# Designing an antibody Fv against an S26 family signal peptidase

The target was an S26 family signal peptidase from an Actinomycetota bacterium.

Target sequence: MLPRSFKLRRFVVADRSMEPALVGGQAVIATRRGTAEPGQIRIFEHPLRPGFWLIKRVERIPETGRMWVLSDNRSLSTTDSRELGTVPIDGSYRVLCALPTWLVRIDSAPERP

Starting Fv, numbered sequentially along each chain: VH: EVKLVESEGGLVQPGSSMKFSCTASGFTILTYLMAWVRQVPGKGLEWVANIFAIVNVKDYLDSLKSRFIISRDNAKNILYLQMSSLKSEDTATYYCARQNDNGTFAYWGQGTTLTVSS VL: DIVMTQSQKFMSTSVGDRVSVTCKASQNIGRELAWYQQKPGQSPKALIYSASFRASGVPDRFTGSGSGTDFTLTINNVQSEDLAYFCQQTYDDSYTFGGGTKLEIK

The two are predicted to dock like this:
Amino acid sequence: MLPRSFKLRRFVVADRSMEPALVGGQAVIATRRGTAEPGQIRIFEHPLRPGFWLIKRVERIPETGRMWVLSDNRSLSTTDSRELGTVPIDGSYRVLCALPTWLVRIDSAPERP
Amino acid sequence: EVKLVESEGGLVQPGSSMKFSCTASGFTILTYLMAWVRQVPGKGLEWVANIFAIVNVKDYLDSLKSRFIISRDNAKNILYLQMSSLKSEDTATYYCARQNDNGTFAYWGQGTTLTVSS
Amino acid sequence: DIVMTQSQKFMSTSVGDRVSVTCKASQNIGRELAWYQQKPGQSPKALIYSASFRASGVPDRFTGSGSGTDFTLTINNVQSEDLAYFCQQTYDDSYTFGGGTKLEIK
């Protein structure tokens, strides 16, 4: 068994691009460990806007180290692989679970950014 | 307002045990990565342990994992560090910290000092 | 464990100067590096995340650069107080810190 520790990170969903699976204001717990597979929700840094993180679903893995990702909310025009092409898997996080907005809101200090 | 307050430090003999608590206010510890970080006087910072309470995932500095236990009480919003078999090299100021969404540790307690001396 | 090295423990400088604090990782950590400021007797304060992005409320006289193994915090317009600066790798679960660099203002 390889390393048992996980690099875990909390992210907050900011927009509607992953509706209905994720809504704005939800927190997600994500890990850098493991392999990318179609169907996963992954969080990655925008390739042209360092520091800007996107959350999308992996549609396919067309080549080693790259993924093709789409927004779940097809009713919106949002940035995904249709504009970006493939994006790197390295440095991305896999979403493990989502927290409902009401649970996030009981954190009474929302002055995060 | 986010606030972290560590329990009072102490002077203990080698081989003793000690437990620190960190009381959080202004947020709940359930959904954040919480950590203990220590600083030996005149030296740098050393990561001790962290916990993600809602998924009950804990990690430790390898050299400390046999002697230190991180835990929490979600209802009381308190983080704990149980330290056993204490050695002189465990003498340090211990900080409680919370990870921000950008990955840094942006919120820290005031620190509490443990002295292990014969 | 990933070792983070800040080769200069002390640096002398003057108010208004530009100074560069360096940090070297023992392996490639990509851009998974943070910088912290610490005043004597106080807890650390986050300055930079992901090698180059300022934390909220941090003035733009602080800039971070580098990737891979070599990282730099550049401080423009150095202020008139003794401060320590620490790097931290955020690549793996050990979250190791550098040994710190203290500015001594002349």

All structures and binding effects described here were computed, not measured.

## The target's N-terminal segment

The first variant changed V to R at position 57 of VH and D to W at position 92 of VL. VH V57 had rested against target L8, while VL D92 only grazed target K7. Predicted affinity rose, and the variant became the parent sequence. In a shifted pose, VH R57 lay against target F6 and L8, and VL W92 covered target P3 and R4. The larger side chains probably engaged more of the N-terminal segment, though their contributions could not be separated.

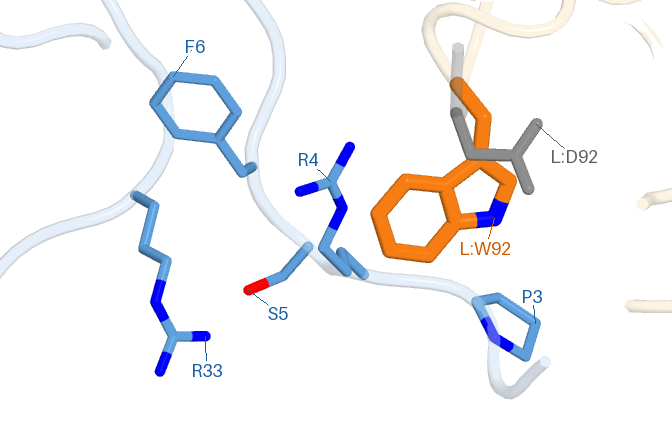
D to W at VL position 92 near target P3, R4 and F6, with the old side chain gray, the new one orange and target residues blue. Only one of the repeated predictions is pictured each time, with dashes for its possible hydrogen bonds; the text follows the consensus of the predictions, so the two can differ.

Two VL changes followed: E to D at position 32, which formed a salt bridge with target R32, and W to D at position 92, which lay over target P3 and R4. The modelled interface improved, and both were carried forward. VL D32 kept the salt bridge, and VL D92 made a backbone hydrogen bond to target K7. The pose moved again, bringing VH D62 and VL D1 into salt bridges with target R4. Acidic residues plausibly suited this basic surface, and the tryptophan had evidently been dispensable.

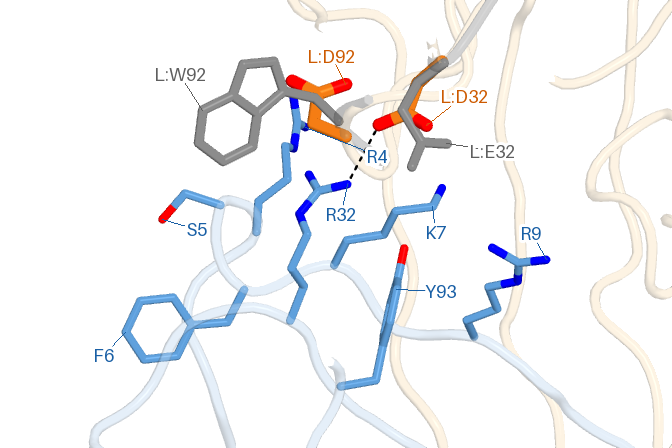
W to D at VL position 92 and E to D at VL position 32, with target R4, K7, R9 and R32.

## Contacts with target L8, R10 and R32

One variant combined T to F at position 31 of VH with Y to E at position 91 of VL. VH T31 had a backbone hydrogen bond to target R10 and touched target L99 and L103. VL Y91 lay against target R32 and made a backbone hydrogen bond to it. Predicted affinity fell, so the parent sequence stayed. VH F31 preserved the threonine's contacts, but VL E91 exchanged those with target R32 for a salt bridge to target R33. The new charge pair may have been a poor substitute for an aromatic ring against arginine.

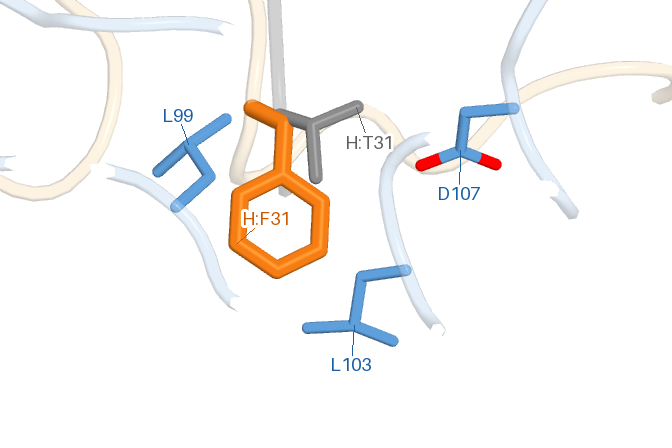
T to F at VH position 31, beside target L99, L103 and D107.

In the parent sequence, VH R57 touched target L8 and hydrogen-bonded to the backbone of target L2 and P3, while VL F53 sat against target P50 and G51. Changing R to V at position 57 of VH and F to I at position 53 of VL made the modelled interface deteriorate. VL I53 kept the same partners. VH V57 touched target F6 and L8 but could not supply the hydrogen bonds, and the pose shifted. Losing arginine's long, charged side chain was a plausible cause.

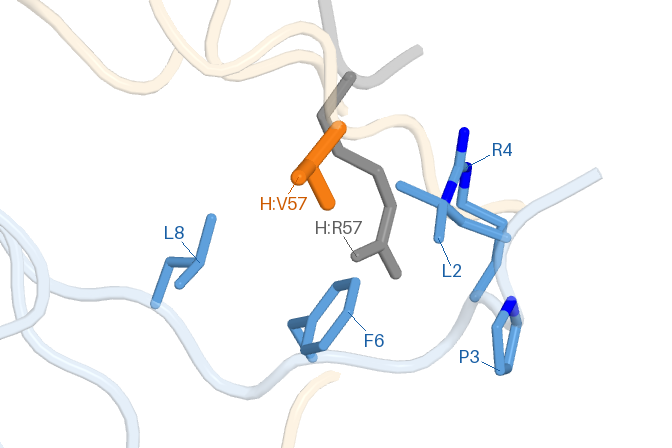
R to V at VH position 57, with target L2, P3, F6 and L8.

The next changes were R to W at position 57 of VH and Y to S at position 91 of VL, replacing the link to the target's L2 and P3 backbone and the ring against target R32. Predicted affinity fell. VH W57 contacted target F6 and L8 without those hydrogen bonds, and VL S91 only brushed target K7 and R32. As the pose moved, VL D92 and D93 also lost hydrogen bonds. Either change could have been responsible.

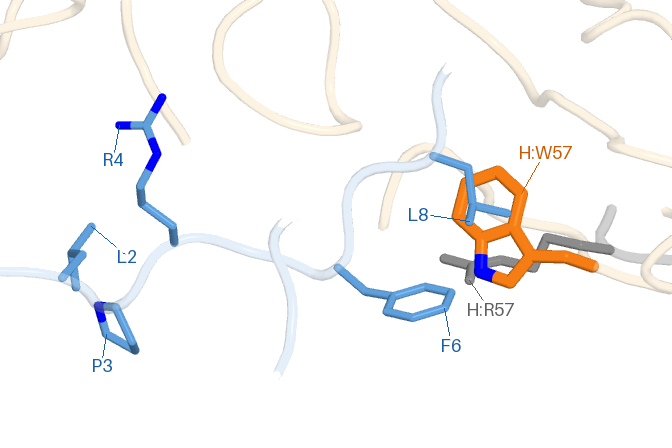
R to W at VH position 57, near target L2, P3, F6 and L8.

VH D101, in CDR-H3, formed a salt bridge with target R10. A variant changed D to R at position 101 of VH, along with F to Q at position 53 of VL, the contact with target P50 and G51. The modelled interface deteriorated sharply, and no reliable pose emerged. Repulsion between the two arginines was a likely factor, although the aromatic contact had been removed too.

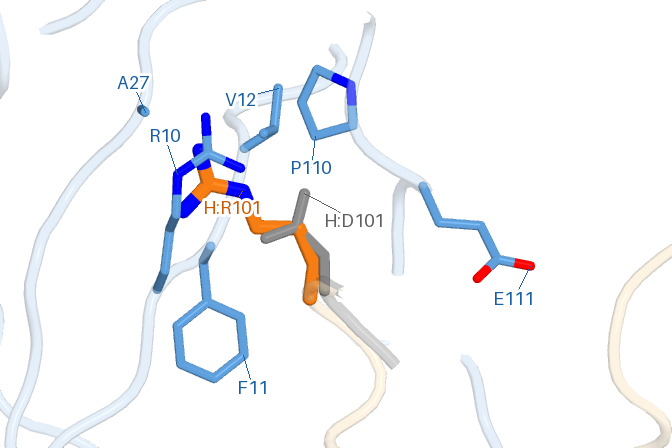
D to R at VH position 101, overlaid on the parent's pose near target R10, F11 and V12.

Another variant changed T to N at position 31 of VH, beside target R10, L99 and L103, and Y to N at position 91 of VL, against target R32. Predicted affinity fell. VH N31 retained its contacts and added a hydrogen bond to target D107, while VL N91 kept only the backbone bond to target R32. VH Y32 also lost a hydrogen bond to target R10. Every replacement of VL Y91 had accompanied a decline, suggesting that its ring mattered, though none was tested alone.

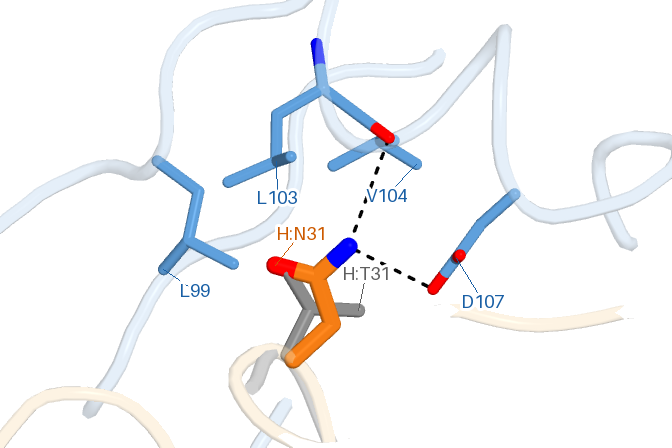
T to N at VH position 31, with target L99, L103, V104 and D107.

Within VH, D to P at position 59 was paired with D to E at position 101. The aspartates had formed salt bridges with target R4 and R10, respectively. Predicted affinity fell steeply, and the Fv could not be placed with confidence. Glutamate preserved the charge, so position 101 may also have required aspartate's shorter reach. Alternatively, proline, which removed a charge and restricted the backbone, may have disturbed CDR-H2.

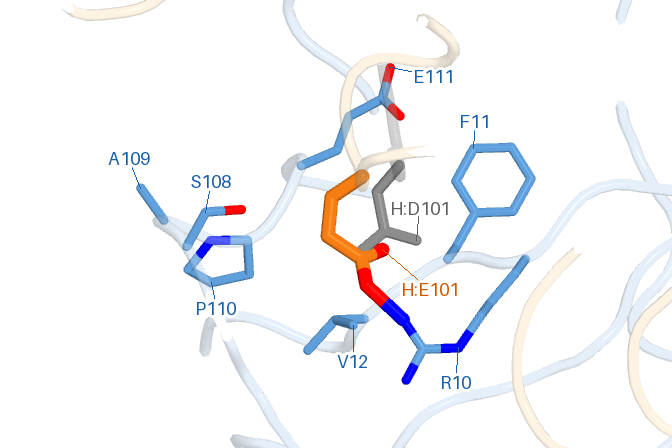
D to E at VH position 101, near target R10, F11 and V12.

## CDR-H1 and the edges of the interface

VH T28 lay at the fringe of target L103, and VL S94 touched target R4. With T to P at position 28 of VH and S to T at position 94 of VL, predicted affinity held about level, and the parent sequence was retained. VH P28 remained marginal, and VL T94 had no steady contact. The salt bridges from VH D62 and VL D1 to target R4 disappeared, suggesting that they contributed little.

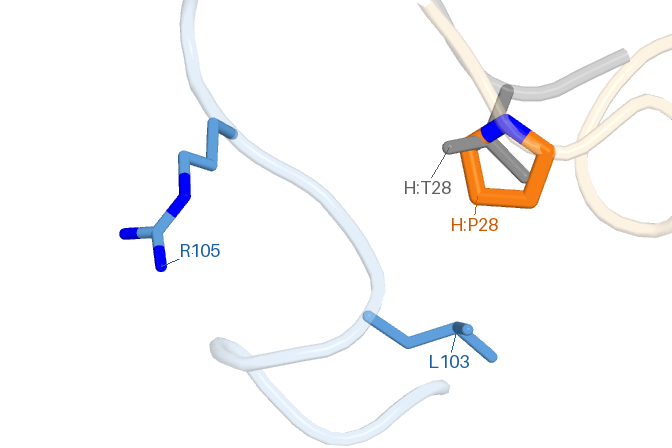
T to P at VH position 28, near target L103 and R105.

A further variant changed F to Y at position 27 and L to F at position 30 of VH, neither of which had steady contact with the target. The modelled interface was essentially as good as before. VH Y27 stayed uninvolved, while VH F30 reached target L103 and VL D92 lost its bond to target K7. The added hydrophobic contact was perhaps too peripheral to count.

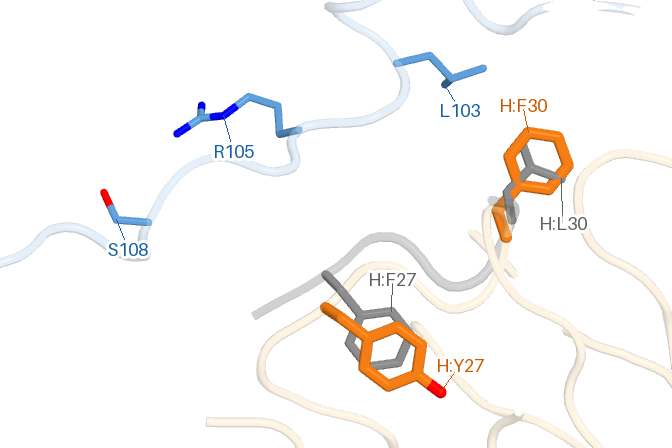
F to Y at VH position 27 and L to F at VH position 30, with target L103, R105 and S108.

Next came R to K at position 57 and N to H at position 102 of VH. The arginine had engaged target L2, P3 and L8, whereas the asparagine lacked a steady partner. Predicted affinity scarcely moved. VH K57 lay against target L2, F6 and L8 without arginine's hydrogen bonds, and VH H102 skimmed target R9. This suggested that a long, flexible, basic side chain mattered more at position 57 than any particular hydrogen bond.

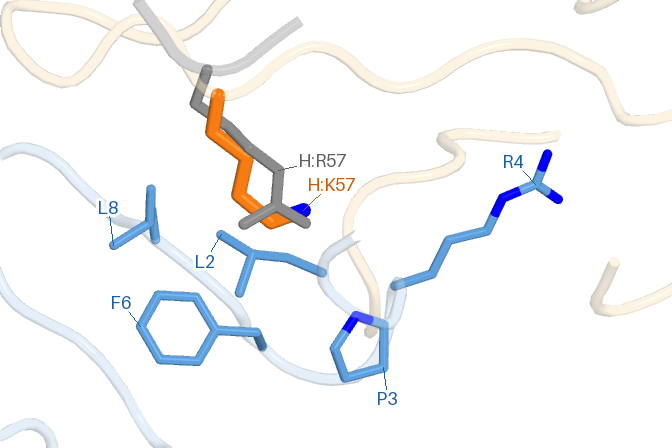
R to K at VH position 57, beside target L2, P3, F6 and L8.

In VL, S to T at position 56, which had no steady contact, accompanied D to E at position 92, whose backbone bonded to target K7. The modelled interface neither improved nor deteriorated appreciably, leaving the parent sequence in place. VL T56 made no lasting contact, and VL E92 only grazed target K7. The pose shifted and two salt bridges to target R4 vanished, again implying that they were expendable.

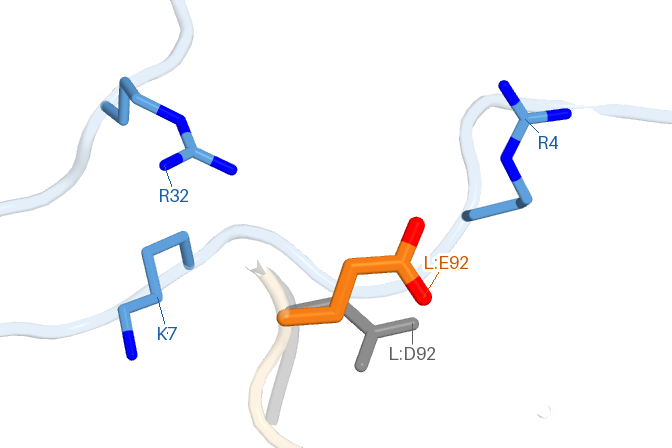
D to E at VL position 92, with target R4, K7 and R32.

## Around target L99 and the K7 to R9 stretch

Another VH pair was I to Y at position 54 and G to E at position 103. The isoleucine had touched target L99, and the glycine had no steady contact. Predicted affinity rose, and this variant became the parent sequence. VH Y54 spread across target I29, L99, P100 and L103, while VH E103 formed salt bridges with target K7 and R9. Broader hydrophobic coverage and complementary charge were both plausible reasons, but neither change was isolated.

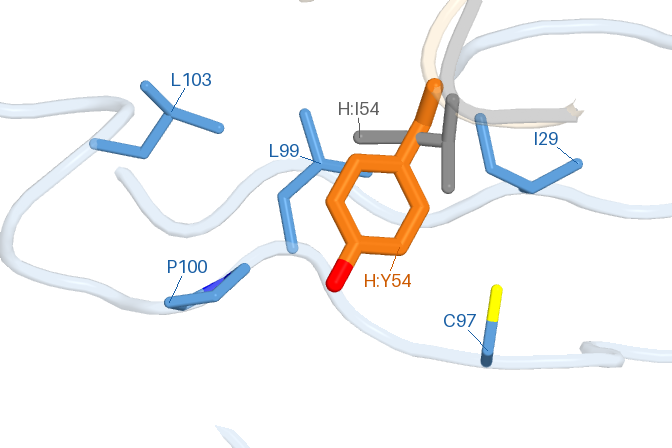
I to Y at VH position 54, with target I29, L99, P100 and L103.

In this parent sequence, VH R57 touched target L8 and bonded to the target's P3 backbone, while VL D93 touched target K7 and bonded to the target's L8 backbone. After R to I at position 57 of VH and D to W at position 93 of VL, the modelled interface deteriorated. VH I57 kept only target L8, and VL W93 lay on target R4 and S5. The pose shifted, separating VH L30 and T31 from target L103. The bulky tryptophan may have displaced the Fv, but the decline also matched the other nonpolar replacements of VH R57.

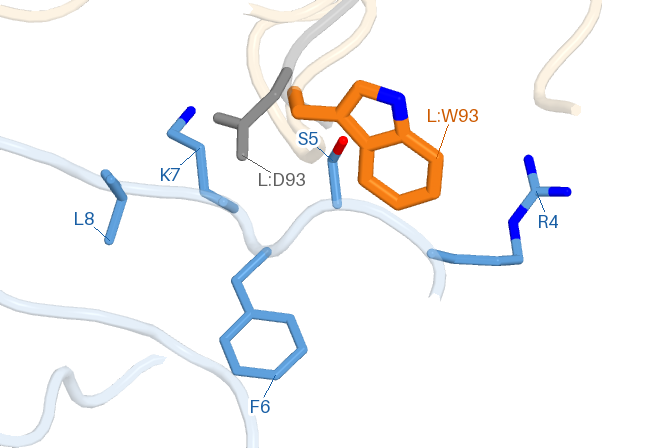
D to W at VL position 93, near target R4, S5, K7 and L8.

T to R at position 28 of VH, at the fringe of target L103, was combined with D to L at position 93 of VL, beside target K7 and L8. Predicted affinity remained much the same, and neither change was kept. VH R28 lay against target L103 and I106, and VL L93 against target K7 and L8. The added packing may have offset the lost hydrogen bond, or that bond may have mattered little.

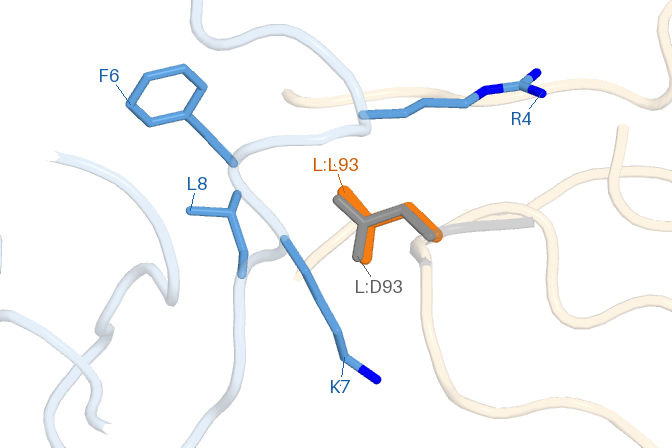
D to L at VL position 93, with target R4, F6, K7 and L8.

## What the target favored

The best design differed from the start by Y54, R57 and E103 in VH and D32 in VL. Its predicted affinity was far higher, and its interface was modelled with confidence.

Final Fv: VH: EVKLVESEGGLVQPGSSMKFSCTASGFTILTYLMAWVRQVPGKGLEWVANIFAYVNRKDYLDSLKSRFIISRDNAKNILYLQMSSLKSEDTATYYCARQNDNETFAYWGQGTTLTVSS VL: DIVMTQSQKFMSTSVGDRVSVTCKASQNIGRDLAWYQQKPGQSPKALIYSASFRASGVPDRFTGSGSGTDFTLTINNVQSEDLAYFCQQTYDDSYTFGGGTKLEIK

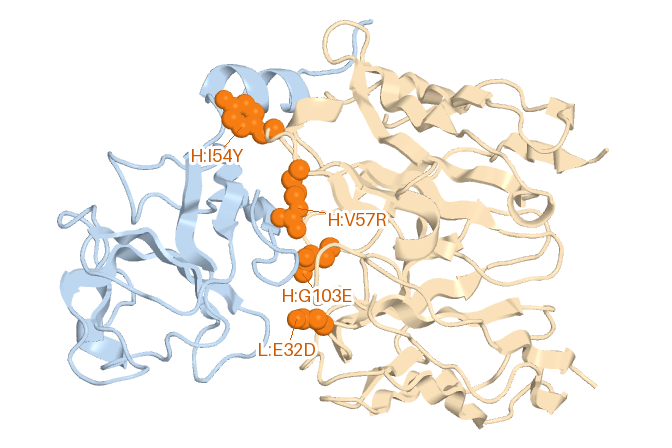
The final complex, with the target pale blue, the Fv pale orange and the side chains that differ from the start as orange spheres.

Because changes came in pairs, preferences at single positions remained inferences. The predictions favored acidic residues facing the target's basic side chains: VH D101 at target R10, VH E103 at target K7 and R9, and VL D32 at target R32. They also favored aromatic packing, with VH Y54 on the target's I29, L99, P100 and L103 patch and VL Y91 against target R32. VH F52, never varied, covered target L8 to R10, and VL F53 sat on target P50 and G51. At VH position 57, beside target L8, arginine or lysine fared best.

The predictions argued against nonpolar residues at VH position 57, smaller polar residues at VL position 91 and tryptophan at VL position 93. The largest losses came with replacing VH D101, once alongside VL F53 and once alongside VH D59, so all three were best left intact. Extra contacts from VH positions 28 and 30 brought no clear predicted gain.